A binder for this site on the VapC ribonuclease from Halobacteriales has to cover mixed chemistry. Hydrophobic side chains on the strands lie close to a charged arginine, with acidic loops and hydroxyl-bearing helices nearby. The problem is to bury the nonpolar surface while leaving the polar groups suitable partners.

The target sequence is: MLFLDTSAILAYKRDESDAVSYLDDNEPWFTSTICIYEFVNGAMWRDDISAHVARQSIGGVRSIDLSETVAMEAARIQNELRHGGDEMSVRDLLIAATARSTGAELVVADEDFETEYLTDLMTVTNLRN

The starting binder is a nanobody: QVQLQESGGGLVQPGGSLRLSCAASGSISSIKFEGWYRQVPGKERELVATIYDDGDTNFADSARGRFTISRGNAKNTVYLQMNNLKPEDTAVYYCWSLAQNDPPRLTWGQGTQVTVSS

Structure prediction before any mutation:
């Protein structure tokens, strides 16, 4: 059971062999509503399609909302990281914190996704490593 | 929060049937997704079936056509009907749910043993 970053969803849709193999072996698939926005907005702009059509193209991926408890936890983590000089992007941290709350494995396909600060807190896989 | 309890496991002969039940309690109105995993000793857990909040279902290839997943009328119980059981279906079966609480939470049951033996 996997929690997919937008980069992993895109890698799967591009038929990248590592992403297809890993995702097909580990159903069901979840994502953040943040990732739904990113995918849908990107597809609407690139492909000149409606939001509804874009969303249905990844209907196999089910979304989890950002909660207030998760947002507060993310804020505490960021505060600690800032004191260490290790601040994450707000987007990455909110997605990771949502995935962590579910207990599902976070899957990313992005070299720039900072995963090293997360390995003590959750299961995370970066397909670009 | 949500708590899950499985029942209906046991010993059955090949070709037999079992019906597993997963009773949910607590914040059950927040449950979005439910399903079953199984674990064969010495192997990783594998998906058996999923039921989504819109009623869609998904099955592992090994279960498709033999197993069905459904919700009870009160929506506090999920059933796995297993027909034409084979020795390779021997495993511990776990129900799971993902609730859209604050925070969102994945919950597992304690597991129920299914043994298919000639």
């Amino acid at each position: 059971m996997l929690f997919l970053d937008t980069s992993a969803i895109l890698a799967y849709k591009r038929d990248e062999s590592d992403a297809v193999s890993y995702l097909d072996d580990n159903e069901p698939w979840f994502t953040s509503t943040i990732c739904i926005y990113e995918f849908v907005n990107g597809a609407m702009w690139r492909d000149d399609i409606s939001a509804h059509v874009a969303r249905q193209s990844i209907g196999g991926v089910r979304s989890i909302d950002l909660s207030e408890t998760v947002a507060m936890e993310a804020a505490r983590i960021q505060n600690e990281l800032r004191h260490g000089g290790d601040e994450m992007s707000v987007r990455d941290l909110l997605i990771a914190a949502t995935a962590r709350s579910t207990g599902a494995e976070l899957v990313v396909a992005d070299e720039d996704f900072e995963t090293e600060y997360l390995t003590d807190l959750m299961t995370v896989t970066n397909l670009r490593n | 929060q949500v708590q899950l309890q499985e029942s209906g496991g046991g010993l059955v002969q090949p070709g037999g049937s079992l019906r597993l039940s997963c009773a949910a309690s607590g914040s059950i109105s927040s449950i979005k997704f439910e399903g079953w995993y199984r674990q064969v000793p010495g192997k990783e857990r594998e998906l058996v079936a999923t039921i989504y909040d819109d009623g869609d279902t998904n099955f592992a290839d090994s279960a498709r056509g033999r197993f069905t997943i459904s919700r009870g009328n009160a929506k506090n119980t999920v059933y796995l009907q297993m027909n034409n059981l084979k020795p390779e279906d021997t495993a511990v079966y776990y129900c799971w749910s993902l609730a859209q609480n604050d925070p969102p939470r994945l919950t597992w049951g304690q597991g129920t043993q299914v043994t298919v033996s000639s």

Residues are numbered sequentially along each chain, without an antibody numbering scheme. Nothing here is measured in a laboratory; every structure and effect is computed. Each variant is built on and compared with the template, meaning the best design so far.

At the outset, the nanobody's CDR1 and CDR2 gather around target Phe30 and Arg62. Its framework meets target Met1, Glu27 and Pro28, while CDR3 runs past target Phe30 and Ile64 to the helices bearing Thr69 and Thr102.

For Asp53Glu/Asn101Arg, predicted binding deteriorates relative to the template. Asp53 in CDR2 only grazes target Arg62, and Asn101 in CDR3 is similarly marginal to target Ser67. Both swaps lengthen the side chain, and one adds a positive charge. The variant has no reliable modelled placement, and the faint original contacts do not explain why, so it is set aside.

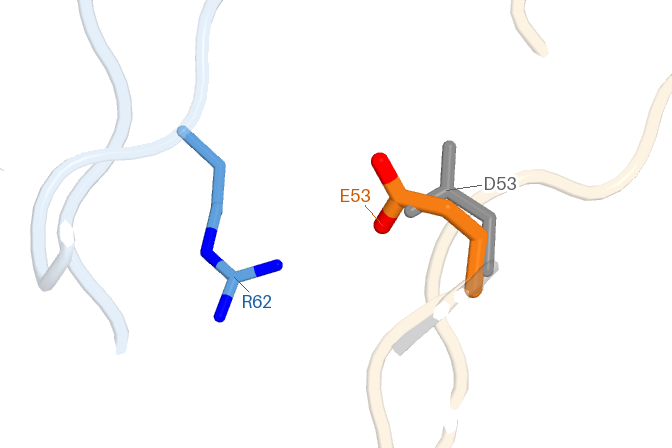
Asp53Glu near target Arg62, with the old side chain gray, the new one orange and target residues blue, as in all the close-ups. In every panel, a dashed line is a polar contact in that particular model; the text counts only contacts that most of the models share.

By prediction, Pro103Ala probably enhances recognition of the target. This CDR3 position rests against target Thr69 whether it holds proline or alanine, but its neighbors shift. Binder Asp102 trades some of its contacts with target Ser67 and Thr69 for hydrogen bonds from its own backbone, and binder Pro104 gains packing on target Val70. Removing the proline ring may let the loop settle more comfortably against the helix. This variant becomes the template.

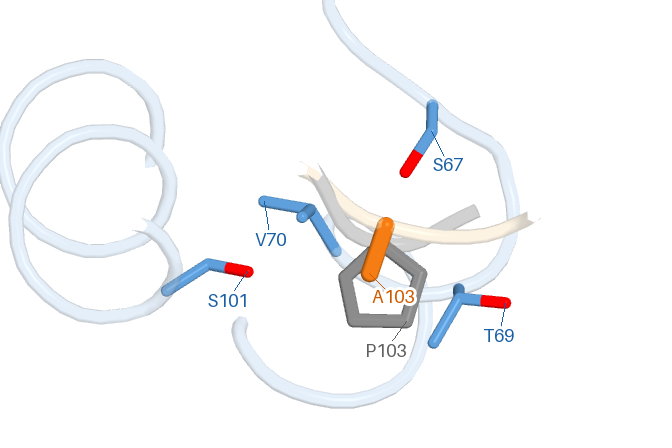
Pro103Ala beside target Ser67, Thr69, Val70 and Ser101.

The Gln100Glu variant is expected to bind far worse. In CDR3, Gln100 lies against target Asp65 and hydrogen-bonds to its backbone. Glutamate has nearly the same shape, but it lacks the amide's hydrogen-bond donor and would bring a negative charge up to an aspartate. Either could explain why no dependable complex emerges, and glutamine stays.

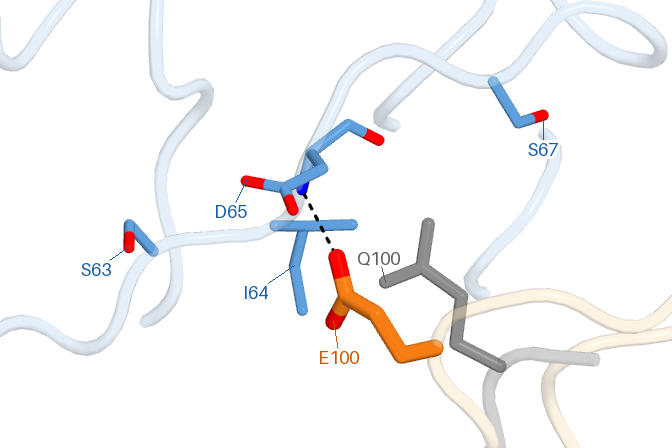
Gln100Glu with target Ser63, Ile64, Asp65 and Ser67.

With Arg105Val/Leu106Ile in CDR3, modelled binding improves. Position 105 hardly reaches target Ser101 and Thr102, before or after. Ile106 keeps leucine's packing on target Met1 and its main-chain hydrogen bond with target Thr102, and also packs against that threonine. Elsewhere, binder Leu98 and Pro104 lose packing on target Thr102 and Val70, respectively, and binder Asp102 loses a backbone bond to target Thr69. Beta-branched residues favor extended backbones and may steady this stretch, though neither swap can be credited alone. Both enter the template.

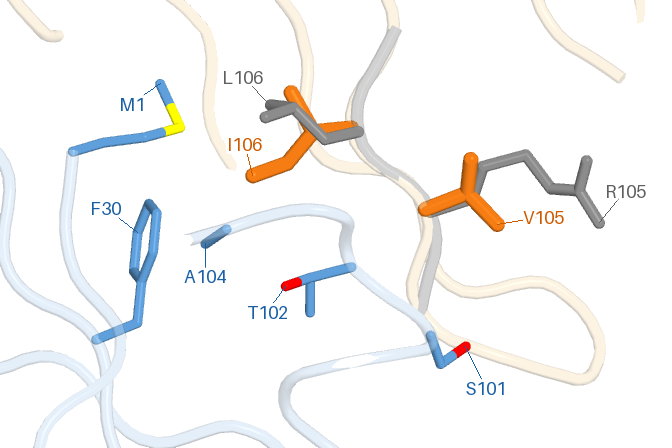
Arg105Val/Leu106Ile near target Met1, Phe30, Ser101 and Thr102.

Phe33Val/Ile106His, as computed, probably impairs recognition severely. Phe33 in CDR1 lies across target Phe30 and Arg62, where a ring can meet both an aromatic partner and a flat guanidinium group. Valine has much less reach, while histidine brings polarity to the contact that Ile106 makes with target Met1. No trustworthy arrangement results, the two effects cannot be separated, and the template stands.

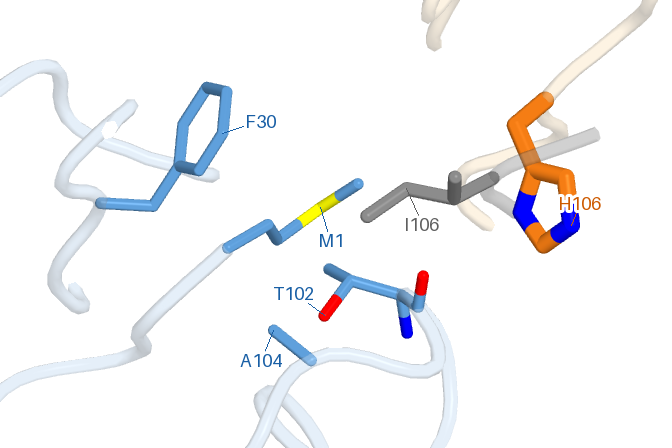
Ile106His among target Met1, Phe30, Thr102 and Ala104.

The Asn58Leu variant is predicted to bind better. Asn58 in CDR2 hydrogen-bonds to target Glu27, whereas leucine packs against both that residue and target Pro28. Binder Lys32 also recovers a hydrogen bond to the backbone of target Ser63, although binder Tyr37 loses packing on target Glu27. An exposed hydrogen bond competes with water and may be worth less than covering a proline ring and the carbon stem of a glutamate. Leu58 is carried forward.

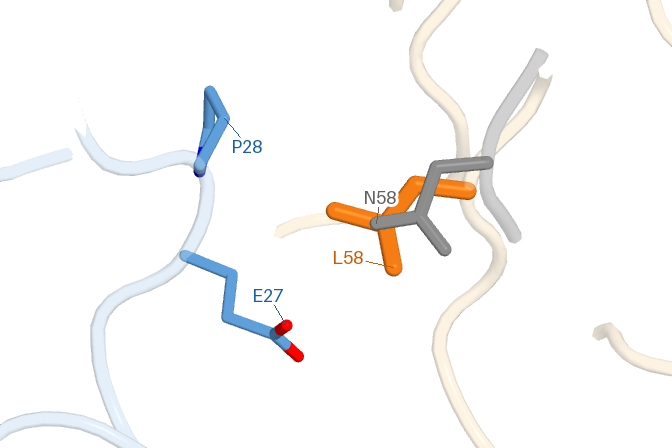
Asn58Leu against target Glu27 and Pro28.

For Val105Thr, computed binding declines. The two side chains are similar in shape, and both merely brush target Ser101 and Thr102. Binder Pro104 gains packing on target Val70, while binder Asp102 loses a hydrogen bond to target Ser67. Any effect of the new hydroxyl seems indirect, and the contacts offer no firm explanation. Valine is retained.

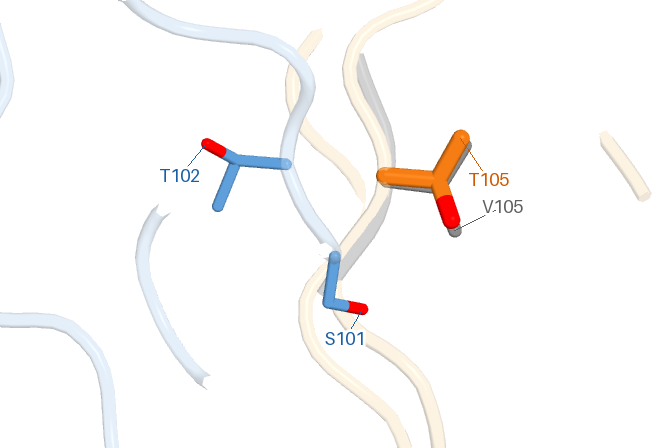
Val105Thr near target Ser101 and Thr102.

Trp96Tyr/Gln100Trp is predicted to impair recognition greatly. At the base of CDR3, Trp96 spans target Met1, Pro28 and Phe30, a nonpolar patch that the smaller tyrosine ring may cover less well. The other swap puts a bulky indole where glutamine bonds to the backbone of target Asp65. With no credible model of the complex, either swap could be responsible, and both are dropped.

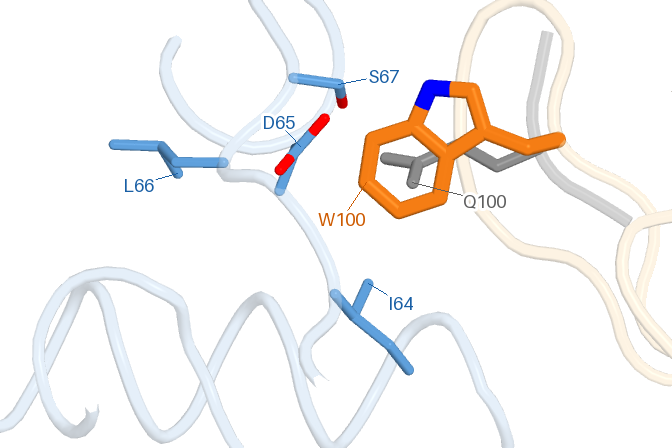
Gln100Trp with target Ile64, Asp65, Leu66 and Ser67.

The Phe33Asn variant probably binds far worse, according to the calculation. A small polar amide replaces the CDR1 ring that covers target Phe30 and Arg62, and no convincing complex is found. Here the swap stands alone. Together with the earlier valine variant, it suggests that this position needs a broad hydrophobic face, so phenylalanine stays.

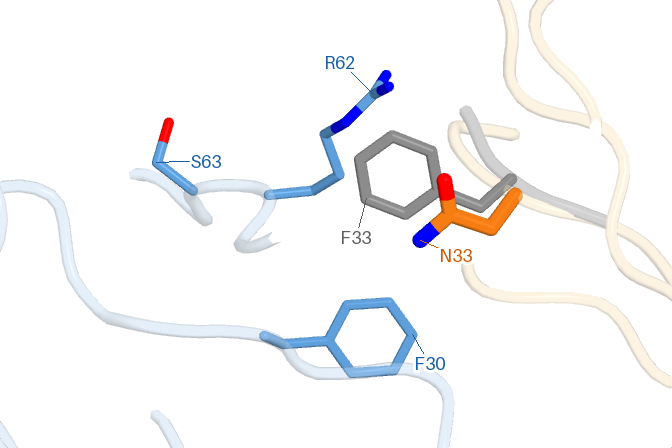
Phe33Asn, laid onto the earlier design's pose, with target Phe30, Arg62 and Ser63.

With Pro104Gln, predicted binding deteriorates sharply. In the template, this CDR3 proline packs against target Ile64, Ser101 and Thr102, and its backbone hydrogen-bonds to the latter two. Glutamine keeps the main-chain link to target Thr102 and bonds to target Ser101 and the backbone of Asp65, but no longer packs on target Ile64. Binder Gln100 meanwhile loses its own bond to target Asp65, and binder Asp102 its bonds to target Ser67. The new polar contacts seem a poor exchange for a compact ring that also shapes the loop. Proline remains.

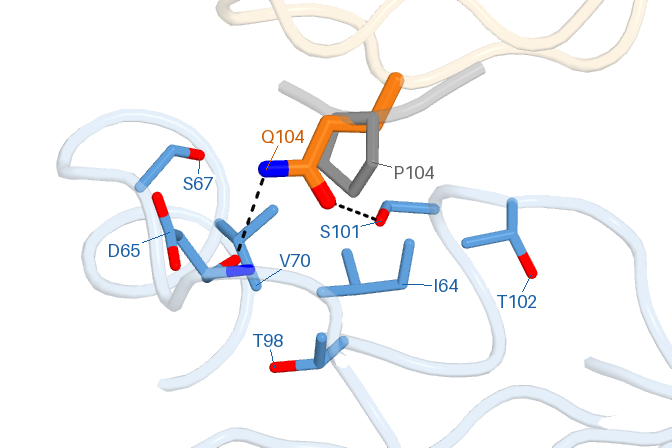
Pro104Gln among target Ile64, Asp65, Ser67, Ser101 and Thr102.

In the model, Asp102Thr/Ile106Pro probably damages recognition badly. Binder Asp102 hydrogen-bonds to the hydroxyl-bearing target residues Ser67 and Thr69, a role for which a carboxylate is well suited. Binder Ile106 pairs its backbone with target Thr102, and proline, lacking an amide hydrogen, could disrupt that pairing. The variant cannot be placed with confidence, leaving each swap's share unknown, and neither is kept.

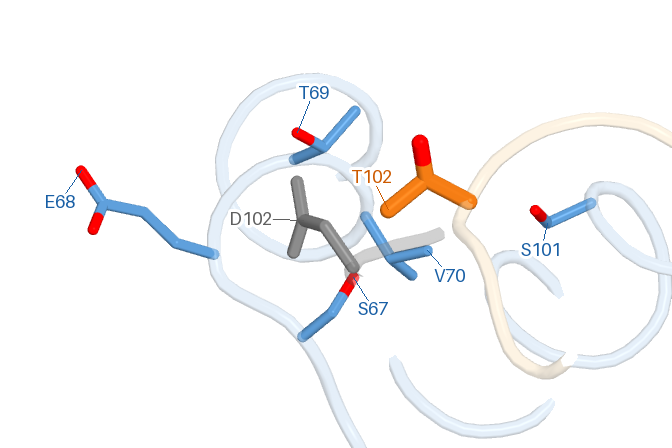
Asp102Thr, laid onto the earlier design's pose, with target Ser67, Glu68, Thr69 and Val70.

The Asp53Pro/Asp54Ser variant is expected to bind much more weakly. In the current template, both CDR2 aspartates form salt bridges with target Arg62. The swaps remove those charges, and proline also constrains the turn. No reliable complex is obtained, which is consistent with the arginine needing acidic partners, although loop distortion could contribute. The aspartates stay.

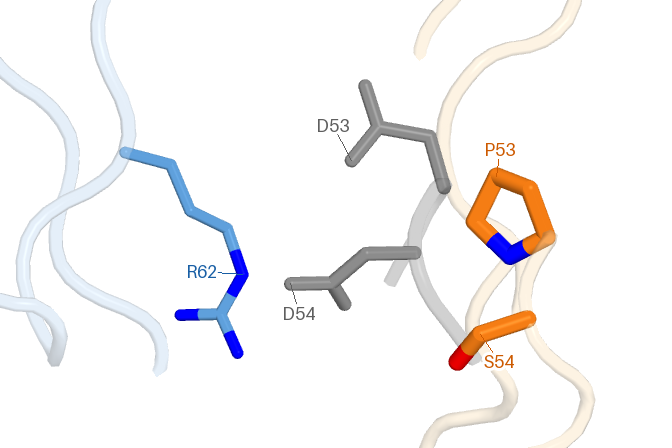
Asp53Pro/Asp54Ser beside target Arg62.

For Asp54Glu/Trp96Arg, modelled binding falls steeply. Glutamate preserves the charge that pairs with target Arg62 but extends its reach. Arginine replaces the indole over target Met1, Pro28 and Phe30 with a charge that would be costly to bury. That looks the harsher swap, but without a dependable structure or a separate test it is only an inference. The template is unchanged.

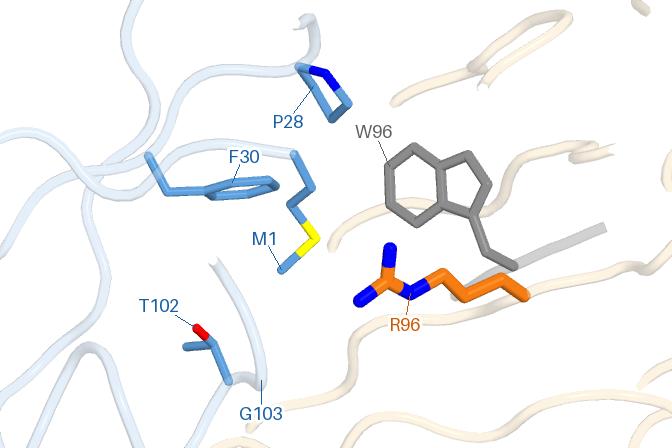
Trp96Arg near target Met1, Pro28, Phe30 and Thr102.

By prediction, Lys32Arg/Tyr52Phe probably leaves recognition intact. In CDR1, arginine makes the same kind of hydrogen bond to the backbone of target Ser63 as lysine does. In CDR2, phenylalanine still lies on target Arg62 and also touches target Pro28, suggesting that the tyrosine hydroxyl is dispensable. The pair offers no clear advantage and is not adopted.

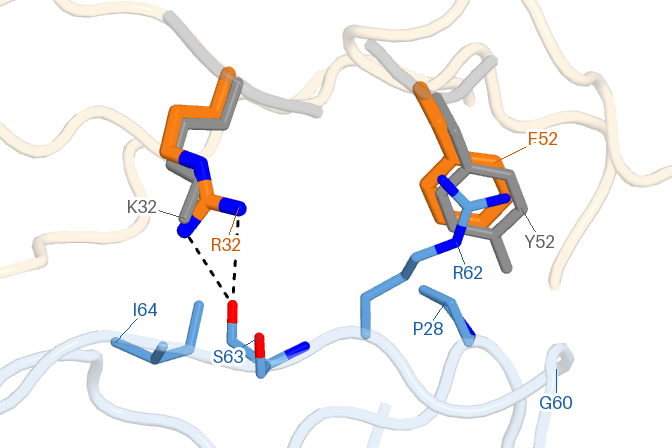
Lys32Arg/Tyr52Phe with target Pro28, Arg62 and Ser63.

The Tyr52Gln variant is computed to bind far worse. Glutamine still packs on target Arg62 and even hydrogen-bonds to it. However, binder Asp54 loses its salt bridge to that arginine, binder Lys32 its bond to target Ser63, and binder Leu58 its packing on target Glu27, which binder Tyr37 now touches. The ring may hold the arginine in position for its other partners, as a flexible amide cannot. Tyrosine is kept.

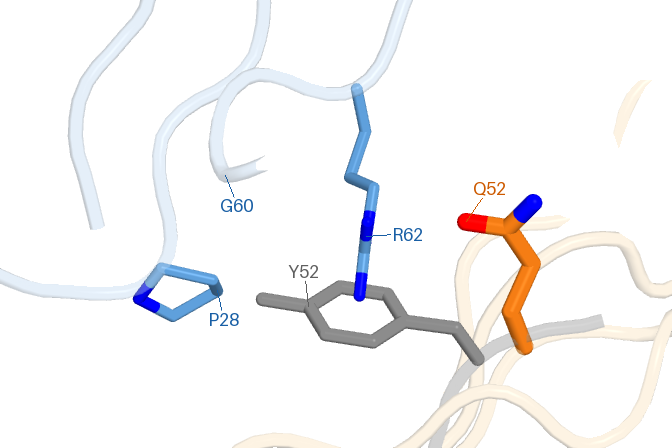
Tyr52Gln with target Pro28, Gly60 and Arg62.

With Ala103Val/Pro104Ser, predicted binding worsens greatly. Valine packs on target Thr69 as alanine does, but serine makes only glancing contact with target Ile64, Ser101 and Thr102, and the proline's backbone bonds are gone. Binder Gln100 gains packing on target Ile64 and Asp65, while binder Asp102 loses a bond to target Ser67. The result echoes the glutamine swap at position 104, although valine may share the responsibility. Neither is carried forward.

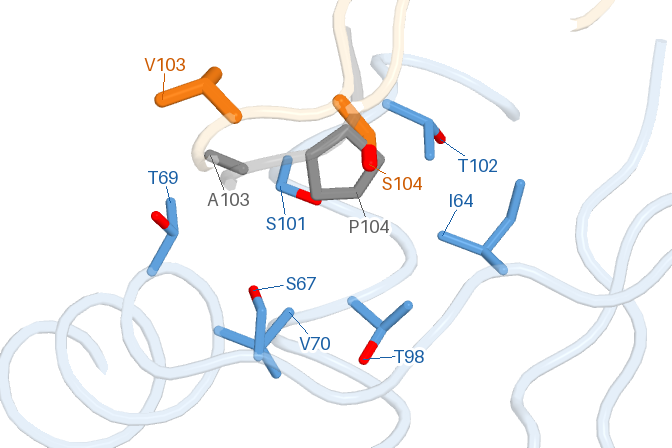
Ala103Val/Pro104Ser near target Ile64, Thr69, Ser101 and Thr102.

Tyr52Asp, as modelled, probably impairs recognition severely. An acid might seem a natural partner for target Arg62, yet the short aspartate scarcely reaches it. Binder Asp54 and Asp56 lose their salt bridges to the arginine, and binder Leu58 comes off target Pro28. Crowded negative charges may contribute, but neutral glutamine also fares badly here while phenylalanine is tolerated, so loss of the ring is the likelier common cause. Tyrosine stays.

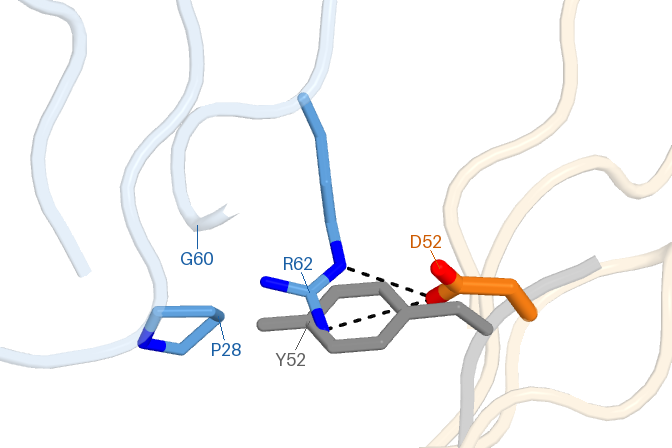
Tyr52Asp with target Pro28, Gly60 and Arg62.

The Leu98Val variant is predicted to bind far worse. Leu98 in CDR3 bridges target Phe30 and Ile64, whereas valine, one carbon shorter, reaches only the phenylalanine. Binder Pro104 gains packing on target Val70, and binder Asp102 loses a bond to target Ser67. Hydrophobicity alone appears insufficient without the length to span the gap, and leucine is retained.

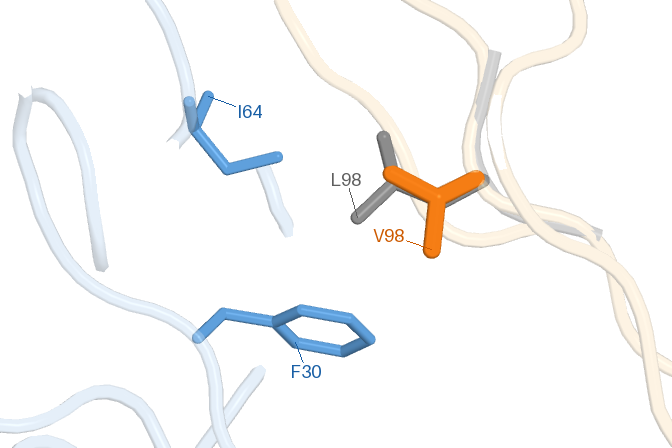
Leu98Val with target Phe30 and Ile64.

The best design overall is therefore Asn58Leu/Pro103Ala/Arg105Val/Leu106Ile. It is predicted to bind far better than the starting nanobody, and its interface is modelled with confidence.

Its sequence is: QVQLQESGGGLVQPGGSLRLSCAASGSISSIKFEGWYRQVPGKERELVATIYDDGDTLFADSARGRFTISRGNAKNTVYLQMNNLKPEDTAVYYCWSLAQNDAPVITWGQGTQVTVSS

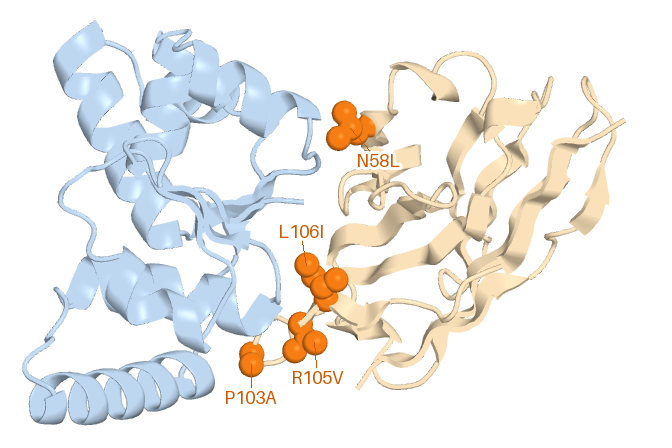
The whole final complex, with the target pale blue, the binder pale orange and side chains that differ from the start as orange spheres.

For this target, the predictions favor a well-filled hydrophobic center. Binder Phe33 covers target Phe30 and Arg62, Leu98 reaches from target Phe30 to Ile64, and Trp96 spans target Met1, Pro28 and Phe30, although the tryptophan is only ever changed alongside another residue. Target Arg62 is best served by an aromatic ring at binder position 52, with aspartates at 53, 54 and 56 around it. At the edge, target Glu27 and Pro28 favor leucine over asparagine at binder position 58.

Along CDR3, the models prefer neutral Gln100 beside target Asp65, Asp102 facing the hydroxyls of target Ser67 and Thr69, alanine at 103 and proline at 104. The beta-branched pair Val105 and Ile106 follows, with the backbone pairing to target Thr102 preserved. The swaps to avoid are those that shrink the central hydrophobic residues, bring an acid up to target Asp65, or replace the rings at binder positions 33, 52 and 104 with polar side chains, even when these offer new hydrogen bonds.